Engineer: The target is the molybdopterin synthase sulfur carrier subunit from Actinomycetes.
Target sequence: MRITLVIPQMLRSTADGAGRLRLSLEDRATLRQLLDELAISHPALERRLRDETRTLRRYVNFYVDGTECRALDGAATTLSDGAEVRIVPSVAGG
Starting binder, the first baseline: GLSEEERKEVKDYIQQFPILELFYKGGNEESDDLFNKMMDDIANIPSKEIKLAMLDEMEKKAKEYAKDPKYKAVAEELLQMIASAKKELQ

Structure prediction before any mutation:
Amino acid sequence: MRITLVIPQMLRSTADGAGRLRLSLEDRATLRQLLDELAISHPALERRLRDETRTLRRYVNFYVDGTECRALDGAATTLSDGAEVRIVPSVAGG
Amino acid sequence: GLSEEERKEVKDYIQQFPILELFYKGGNEESDDLFNKMMDDIANIPSKEIKLAMLDEMEKKAKEYAKDPKYKAVAEELLQMIASAKKELQ
């Protein structure tokens, strides 16, 4: 299964300047499993997305095919083949 | 509104961070820790008024850096994030 991760300008330095990453995951992989793979391949990026307990940081939103993951199953959201996951920093909080 | 002391505290807090450098120098553990501390602190502020004041100071710094071609793309994205956060808070 192939997923596209879209990286905002503000985080590209943690991914060697890449604006998009193509990731290969197991079928029915979740957002959490995507981030676990990222912790291996791009650990600096992952450190800005999750804290030490592997909880998603409050100031980072993940959009799965245009829907913010907290409106879905959060980190447990199942990804589809060819899905686009967009990282969007936000400090509005809530 | 904020008191003069509160506005000074907000300005002093924001000025201690090399904001654009923290975005630019990702991959260094010290820079990543400082970046995450700053973002977590701001996100966890319960007061709308204080958070808006923090965003105002960040905006001033980002506008200065937007004049530098090296930082322009990052600064403009930061400005868009700030504008969205302000609209949501108001």
């Amino acid at each position: 299964m192939r997923i596209t991760l879209v990286i905002p300008q503000m985080l590209r330095s943690t991914a060697d300047g890449a604006g998009r990453l193509r990731l290969s995951l197991e079928d029915r992989a979740t957002l959490r499993q995507l981030l676990d793979e990222l912790a291996i391949s791009h650990p600096a990026l992952e450190r800005r997305l999750r804290d030490e307990t592997r909880t998603l940081r409050r100031y980072v939103n993940f959009y799965v095919d245009g829907t913010e993951c907290r409106a879905l199953d959060g980190a447990a959201t199942t990804l589809s083949d060819g899905a686009e996951v967009r990282i969007v920093p936000s400090v509005a909080g809530g | 509104g904020l008191s003069e002391e509160e506005r000074k505290e907000v300005k002093d807090y924001i000025q201690q961070f090399p904001i654009l450098e923290l975005f630019y120098k990702g991959g260094n553990e010290e820079s990543d820790d400082l970046f995450n501390k700053m973002m977590d602190d701001i996100a966890n502020i319960p007061s709308k008024e204080i958070k808006l004041a923090m965003l105002d100071e960040m905006e001033k710094k980002a506008k200065e850096y937007a004049k530098d071609p090296k930082y322009k793309a990052v600064a403009e994205e930061l400005l868009q994030m700030i504008a969205s956060a302000k609209k949501e808070l108001q």

Analyst: Nothing here has been tested at the bench; the structures, and every effect on binding, are a model's predictions.

Engineer: First, L55I/E77K. L55, on binder helix 4, only grazes the target's V91. E77, on helix 5, lies against P8, Q9 and M10 of the target, and its side chain hydrogen-bonds to the backbone of Q9 and M10. Can the L55I/E77K variant out-bind the baseline?

Analyst: No, it is predicted to fall far short, so the baseline stays. The model no longer finds a dependable pose, so there are no new contacts to read. K77 reverses the charge where E77 makes its hydrogen bonds, which probably hurts, though the pair can't be separated.

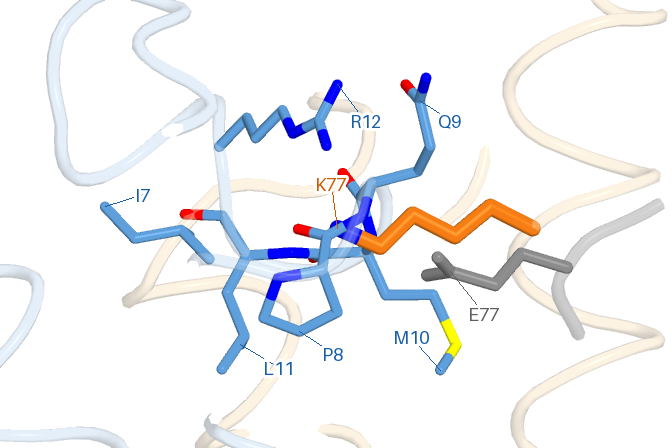
Close-up of E77K, laid onto the baseline's pose, with the old side chain in gray, the new one in orange and the target's I7, P8, Q9, M10, L11 and R12 in blue. Each close-up shows one of several predicted models, with close polar atoms joined by dashes; the text counts only contacts that most of the models share.

Engineer: Next, M39D/A73G. M39, on helix 3, sits against the target's Y59 and V91; A73, on helix 5, rests on Q9. Hey, M39D/A73G: good idea or bad idea for binding?

Analyst: Bad idea; predicted binding drops sharply, and the baseline is unchanged. Again the modelled complex loses its definition. D39 puts a charge where a greasy side chain meets Y59 and V91, a likely cause, but A73G changes alongside it and may contribute.

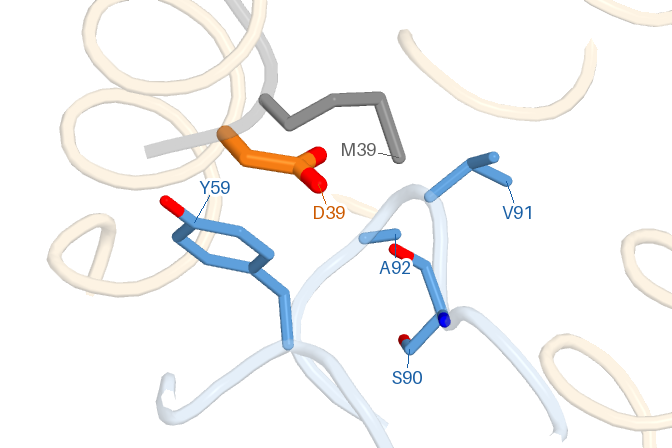
Close-up of M39D, with the target's Y59, S90, V91 and A92 drawn.

Engineer: Now G27R/A85Y. G27 is in the loop between helices 2 and 3, just brushing the target's T14, A44 and R47. A85, on helix 5, lies on V91 and A92. Does the G27R/A85Y variant hold on to the target more tightly?

Analyst: Seemingly not; its computed grip is far looser, and the baseline stands. No trustworthy placement emerges. Both new side chains are much larger than the ones they replace, so crowding is a reasonable guess, with no way to say which matters more.

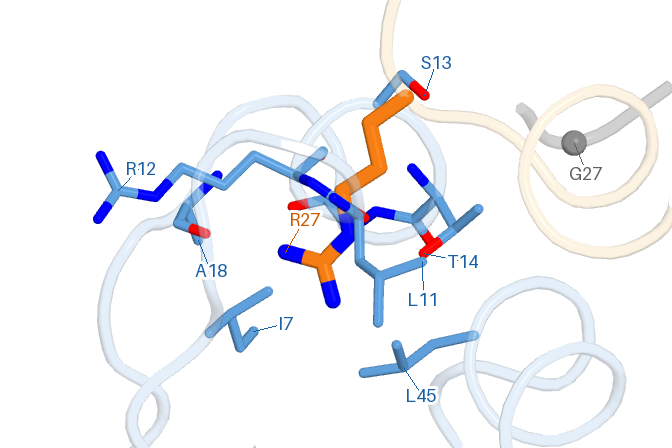
Close-up of G27R, laid onto the baseline's pose, with the target's I7, L11, R12, S13, T14, A15, A18 and L45 drawn.

Engineer: N36D/A43I, both on helix 3. N36 touches R57 on the target and hydrogen-bonds to Y59 and, through its side chain, to the backbone of R47. A43 makes a backbone hydrogen bond to R58. Would the N36D/A43I variant be preferred over the baseline for engaging the target?

Analyst: No; neither is predicted to bind better, so the baseline remains. D36 gains a salt bridge with R57 and keeps its hydrogen bond to Y59, while I43 reaches R58, Y59 and V91. V74 also picks up M10. Against that, D40 gives up its own salt bridge with R57, F23 its backbone hydrogen bond to S13, and F35 its contact with L11. The gains and losses may simply offset each other.

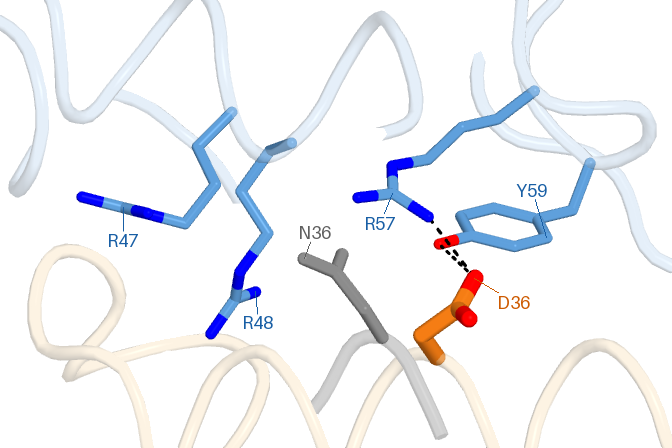
Close-up of N36D, with the target's R47, R48, R57 and Y59 drawn.

Engineer: A single change: L22M on helix 2. L22 makes a backbone hydrogen bond to the target's R48. What does L22M do to binding?

Analyst: It strengthens predicted binding, and L22M is carried forward into the baseline. M22 keeps the same backbone hydrogen bond. Elsewhere the model actually loses D40's salt bridge with R57 and L78's contact with M10, so the contacts don't explain the gain.

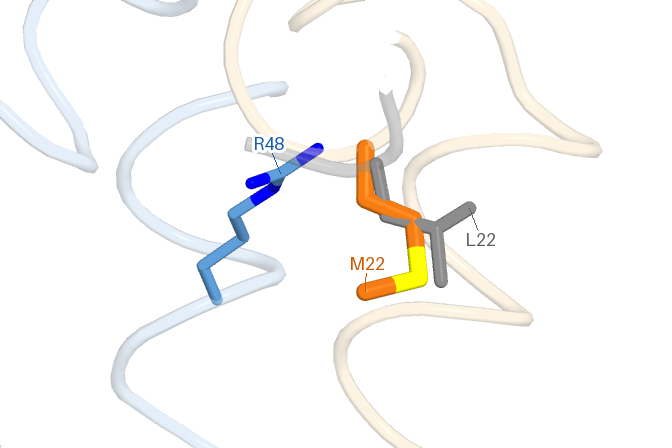
Close-up of L22M, with the target's R48 drawn.

Engineer: On that new baseline, I42D. I42 is on helix 3, its side chain against the target's V91. Can the I42D variant out-bind the baseline?

Analyst: No, it falls far short in the predictions, and the baseline holds. The complex can't be placed with any assurance. This change is alone, so the blame is clear: a charged D42 most likely suits V91 badly, where the greasy I42 fits well.

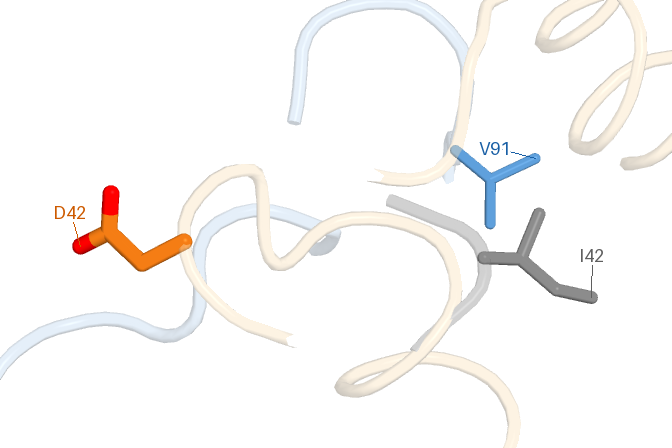
Close-up of I42D, laid onto the baseline's pose, with the target's V91 drawn.

Engineer: Y24N/N36Y. Y24, on helix 2, only skims the target's S13. N36 still has its contact with R57 and its hydrogen bonds to Y59 and the R47 backbone. Hey, Y24N/N36Y: good idea or bad idea for binding?

Analyst: Bad idea; the model expects much weaker binding, and the baseline is kept. The pose dissolves, taking the N36 contacts with it. Y36 is far bulkier than N36 and may not fit among those target side chains, but Y24N can't be cleared of a part.

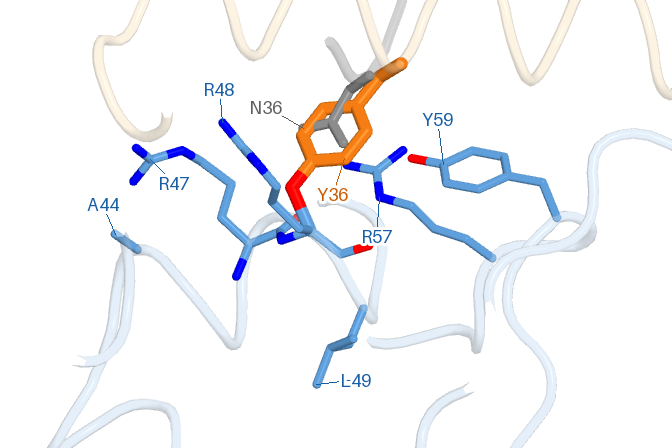
Close-up of N36Y, with the target's A44, R47, R48, L49, R57 and Y59 drawn.

Engineer: F35E/N36E, neighbors on helix 3. F35 lies against the target's L11 and R48, and N36 has the contacts we just covered. The target is rich in arginine here. Does the F35E/N36E variant hold on to the target more tightly?

Analyst: Seemingly not; its predicted grip is far weaker, and the baseline stays. Even with arginines nearby, two added acids leave the model without a settled complex. Losing the aromatic F35, which covers the greasy L11, is a plausible cause, though the two changes come together.

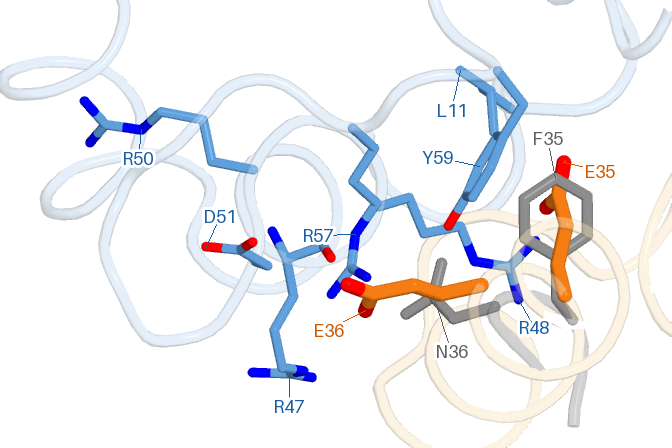
Close-up of F35E and N36E, laid onto the baseline's pose, with the target's L11, R47, R48, R50, D51, R57 and Y59 drawn.

Engineer: I42F/V74T. I42 sits on V91, and V74, on helix 5, touches the target's Q9 and M10. Would the I42F/V74T variant be preferred over the baseline for engaging the target?

Analyst: No, the baseline is predicted to bind far better and stays in place. The interface can't be modelled reliably. F42 is still greasy but larger, and T74 is more polar beside M10; either could be at fault.

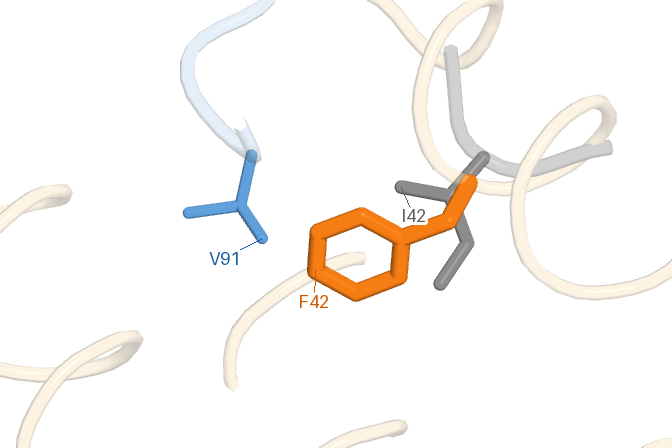
Close-up of I42F, with the target's V91 drawn.

Engineer: A43E/E88D. In the current baseline A43 comes only lightly near Y59, V91 and G93 of the target, while E88, on helix 5, rests on A92. What does A43E/E88D do to binding?

Analyst: It weakens predicted binding severely, so the baseline doesn't move. Yet E43 finds contacts: it touches R58 and its side chain hydrogen-bonds to the backbone of A92. L78 also reaches M10. The shorter D88 is left just grazing G93, while F35 loses L11 and D40 loses Y59. Those losses may outweigh the new polar contacts, but they hardly account for so large a drop.

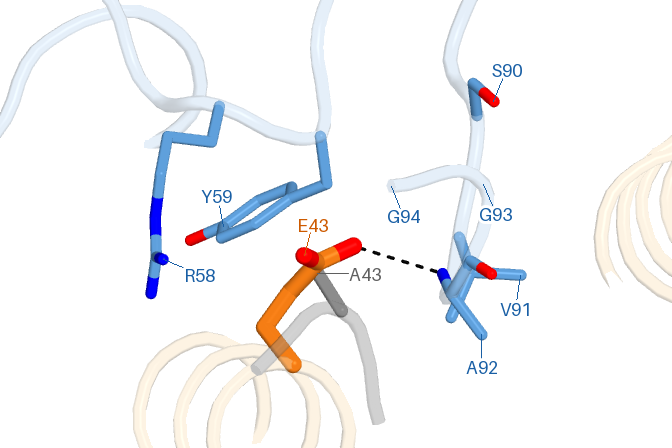
Close-up of A43E, with the target's R58, Y59, S90, V91, A92, G93 and G94 drawn.

Engineer: D32W, alone, on helix 3. D32 forms salt bridges with the target's R47 and R48. Can the D32W variant out-bind the baseline?

Analyst: No, it is predicted to bind worse, and the baseline stands. W32 does cover L11, R48 and R57, with a side-chain hydrogen bond to the R48 backbone, but the whole pose shifts. D40 gains a salt bridge with R58 and a hydrogen bond to Y59, and A73 gains Q9; the backbone hydrogen bonds of M22 and F23 go, as does F35's contact with L11. The likely cost is an acid that answers two arginines.

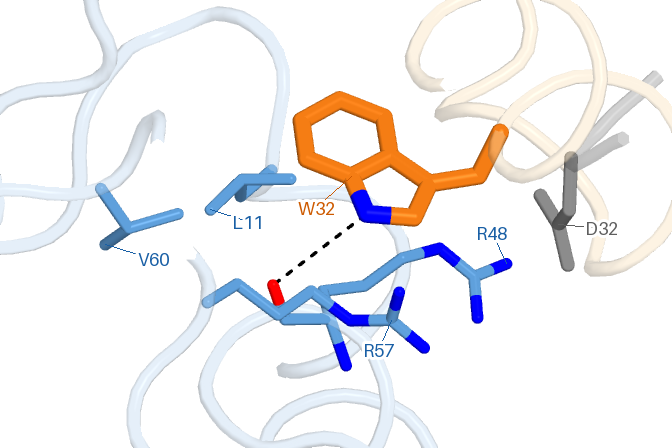
Close-up of D32W, with the old binder laid onto the new pose and the target's L11, R48, R57 and V60 drawn.

Engineer: Y24T/L89I. Y24 has only that faint contact with S13, and L89, near the end of helix 5, lies on the target's A92. Hey, Y24T/L89I: good idea or bad idea for binding?

Analyst: Good idea; predicted affinity rises, and both changes join the baseline. T24 still just skims S13, and I89 still rests on A92. With contacts this similar, the interface doesn't show where the gain comes from, or which change brings it.

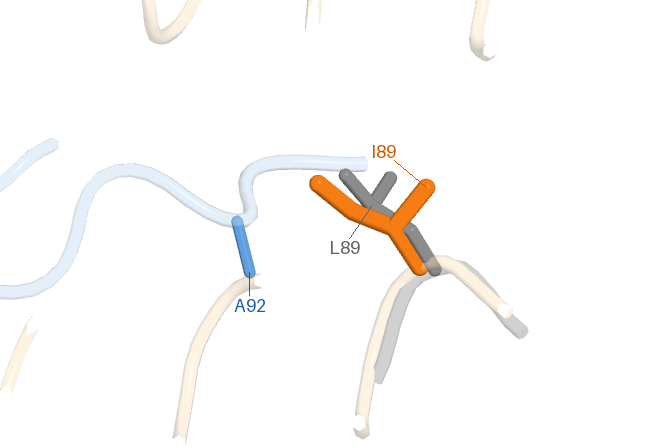
Close-up of L89I, with the target's A92 drawn.

Engineer: D40E/A43V, both on helix 3. D40 lies against the target's Y59; A43 has only light contact with R58, Y59, V91 and G93. Does the D40E/A43V variant hold on to the target more tightly?

Analyst: Seemingly yes, by the model's reckoning, and both changes enter the baseline. E40 keeps the acid and its place on Y59. V43 now makes firm contact with R58, Y59 and V91, so extra greasy surface there probably helps, though D40E may share the credit.

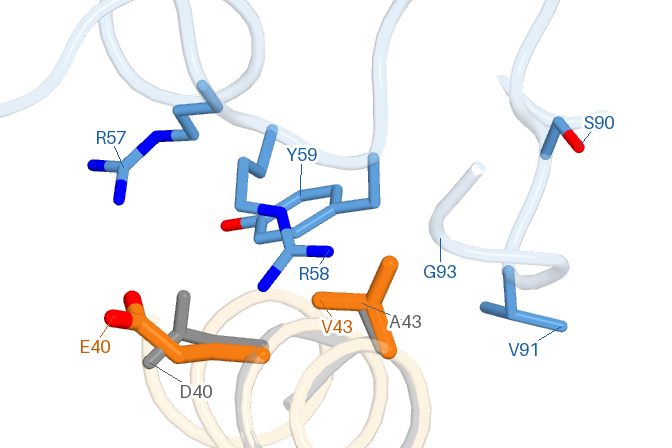
Close-up of A43V and D40E, with the target's R57, R58, Y59, S90, V91 and G93 drawn.

Engineer: V74R by itself. V74 is on helix 5, against Q9 and M10 of the target. Would the V74R variant be preferred over the baseline for engaging the target?

Analyst: No, the baseline is expected to bind far better and is retained. The model can't commit to an arrangement with R74 in place. A long, charged side chain is probably a poor partner for the greasy M10, and here no second change clouds the reading.

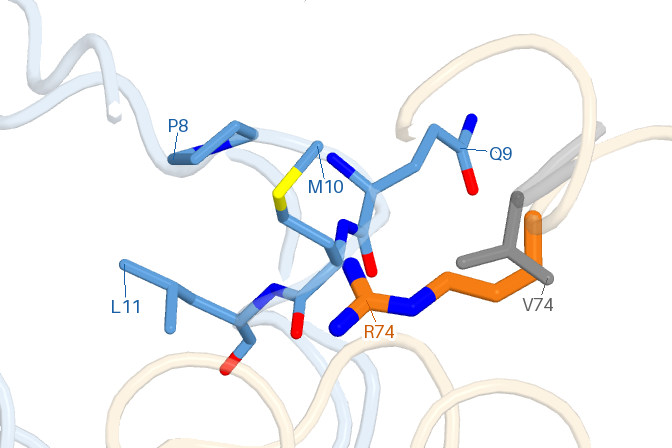
Close-up of V74R, laid onto the baseline's pose, with the target's P8, Q9, M10 and L11 drawn.

Engineer: A73E/I89L, both on helix 5. A73 now only skims the target's Q9, and I89 lies on A92. The second change restores the starting residue. What does A73E/I89L do to binding?

Analyst: Nothing notable; predicted binding holds steady, so the baseline keeps A73 and I89. E73 touches Q9 as lightly as A73 does, and L89 makes a fainter contact with A92. So little changes at the interface that a tie is unsurprising.

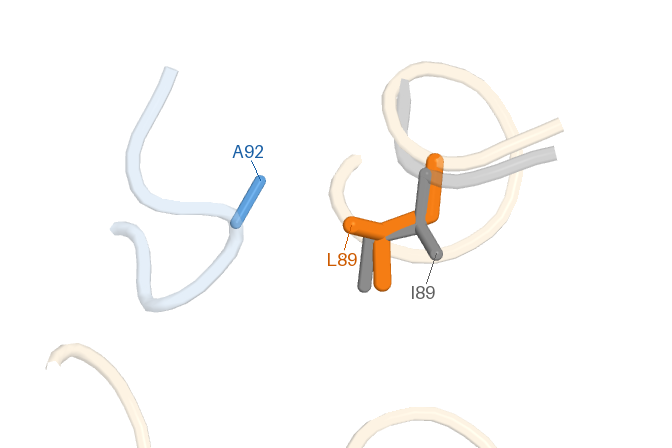
Close-up of I89L, with the target's A92 drawn.

Engineer: K51I/E77T. K51, on helix 4, hydrogen-bonds through its side chain to the target's A92 backbone. E77 holds P8, Q9 and M10, with side-chain hydrogen bonds to the backbone of the last two. Can the K51I/E77T variant out-bind the baseline?

Analyst: No, it falls well behind in the predictions, and the baseline is untouched. No credible pose survives. I51 can't make a side-chain hydrogen bond, and T77 is shorter than E77, so both anchoring points are probably weakened; their shares can't be told apart.

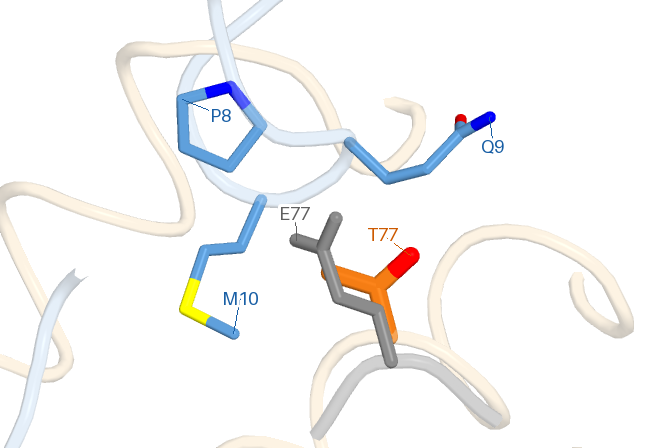
Close-up of E77T, laid onto the baseline's pose, with the target's P8, Q9 and M10 drawn.

Engineer: M81I, a single change on helix 5. M81 lies over the target's M10, P89 and S90. Hey, M81I: good idea or bad idea for binding?

Analyst: Bad idea; predicted binding drops, though the complex stays readable, and the baseline keeps M81. I81 still meets M10 and P89 but loses S90. D33's salt bridge with R47 and E77's contact with M10 also vanish. The shorter side chain likely covers less of the target.

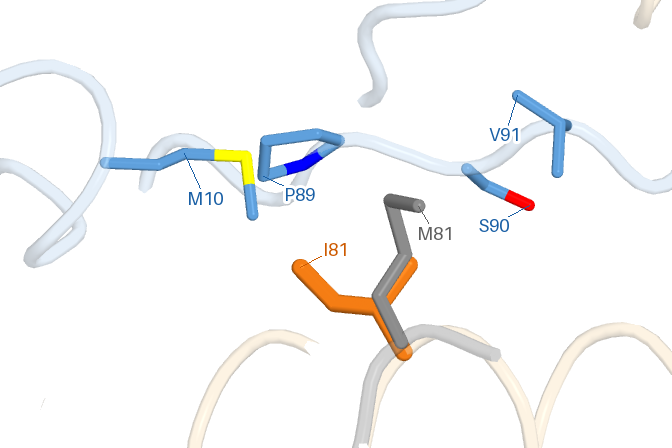
Close-up of M81I, with the target's M10, P89, S90 and V91 drawn.

Engineer: N36V/A85G. N36 touches R57 and hydrogen-bonds to Y59 and the R47 backbone; A85, on helix 5, rests on the target's A92. Does the N36V/A85G variant hold on to the target more tightly?

Analyst: Seemingly yes; tighter binding is predicted, and both changes go into the baseline. V36 gives up the hydrogen bonds and lies against R48 and R57 instead. G85 only grazes V91 and A92, but L55 and M81 now reach V91, while D32 loses its salt bridge with R47. The added greasy contact on V91 may be what pays, though neither change can claim it alone.

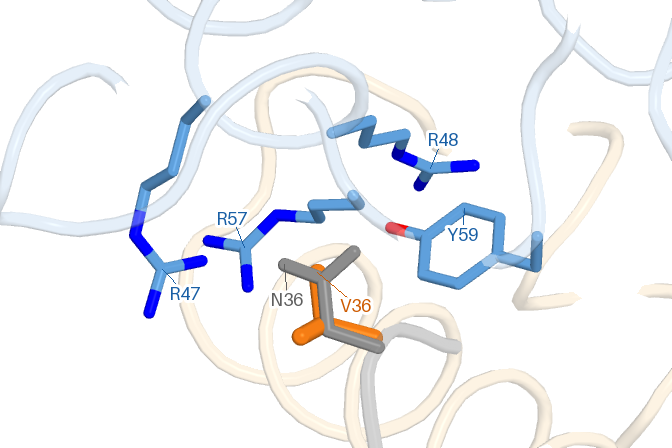
Close-up of N36V, with the target's R47, R48, R57 and Y59 drawn.

Engineer: F23G/G27A. F23, on helix 2, covers the target's M10 and makes a backbone hydrogen bond to S13. G27, in the loop, lightly touches T14 and A44. Would the F23G/G27A variant be preferred over the baseline for engaging the target?

Analyst: No, the baseline is predicted to bind far better, and it stays. G23 leaves only faint contact with Q9, M10 and S13, and A27 has no lasting contact at all. D32 gains R48, but the backbone hydrogen bonds of M22 to R48 and G26 to S13 disappear, as does M39's contact with V91. Losing the aromatic ring over M10 is the likeliest harm, with G27A as a possible accomplice.

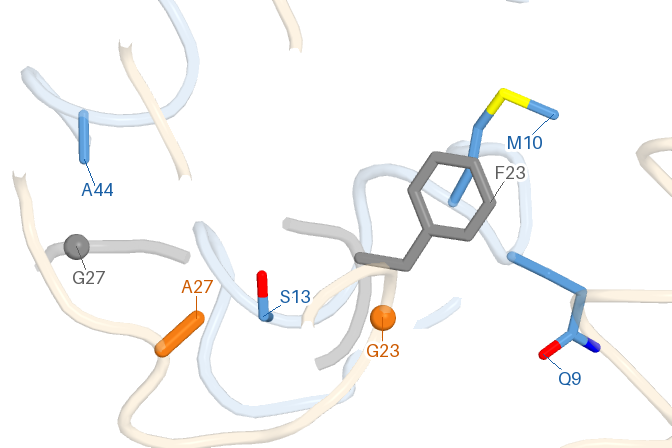
Close-up of F23G and G27A, with the target's Q9, M10, S13 and A44 drawn.

Engineer: That is the last variant. Which design comes out on top?

Analyst: The current baseline, which is the start plus L22M/Y24T/N36V/D40E/A43V/A85G/L89I. It is predicted to bind far better than the start, in a confidently modelled complex.
Final binder: GLSEEERKEVKDYIQQFPILEMFTKGGNEESDDLFVKMMEDIVNIPSKEIKLAMLDEMEKKAKEYAKDPKYKAVAEELLQMIASGKKEIQ

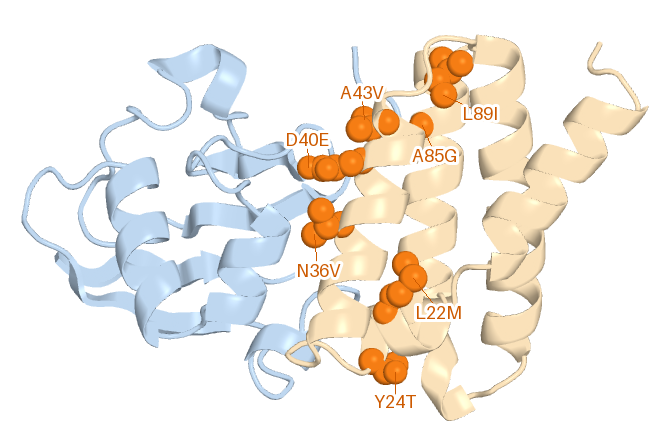
The whole final complex, with the target in pale blue, the binder in pale orange and the side chains that differ from the start as orange spheres.

Engineer: So what does this target want from a binder?

Analyst: The predictions favor a greasy core ringed by well-placed polar groups. On helix 3, I42 and M39 should stay greasy against V91 and Y59. I42D fails on its own; M39D fails only in company, so that lesson is less certain. At 43, V does well and E badly, each within a pair, while I ties. Position 36 tolerates modest side chains: V appears in a gain and D in a tie, while Y and E appear in steep losses, all in pairs.

Around M10, the predictions favor F23, V74 and M81. V74R and M81I each cost binding alone, so avoid charge at 74 and keep M at 81. F23 looks like an aromatic worth keeping, though F23G is tried only alongside G27A.

For the target's arginines, keep acids on helix 3. D32 meets R48, D33 meets R47 and E40 meets R57 in the final model, and D32W alone weakens binding. More acid isn't automatically better, as F35E/N36E shows. E77 and K51 appear to matter for their side-chain hydrogen bonds to the target's backbone, but every test of them is paired.

Finally, be wary of bulk at 27 and 85: G27R/A85Y fails, and G85 sits in the best design. Even G27A appears in a losing pair, so G is the safer choice there. And L22M helps for reasons the contacts don't reveal, a reminder that they never tell the whole story.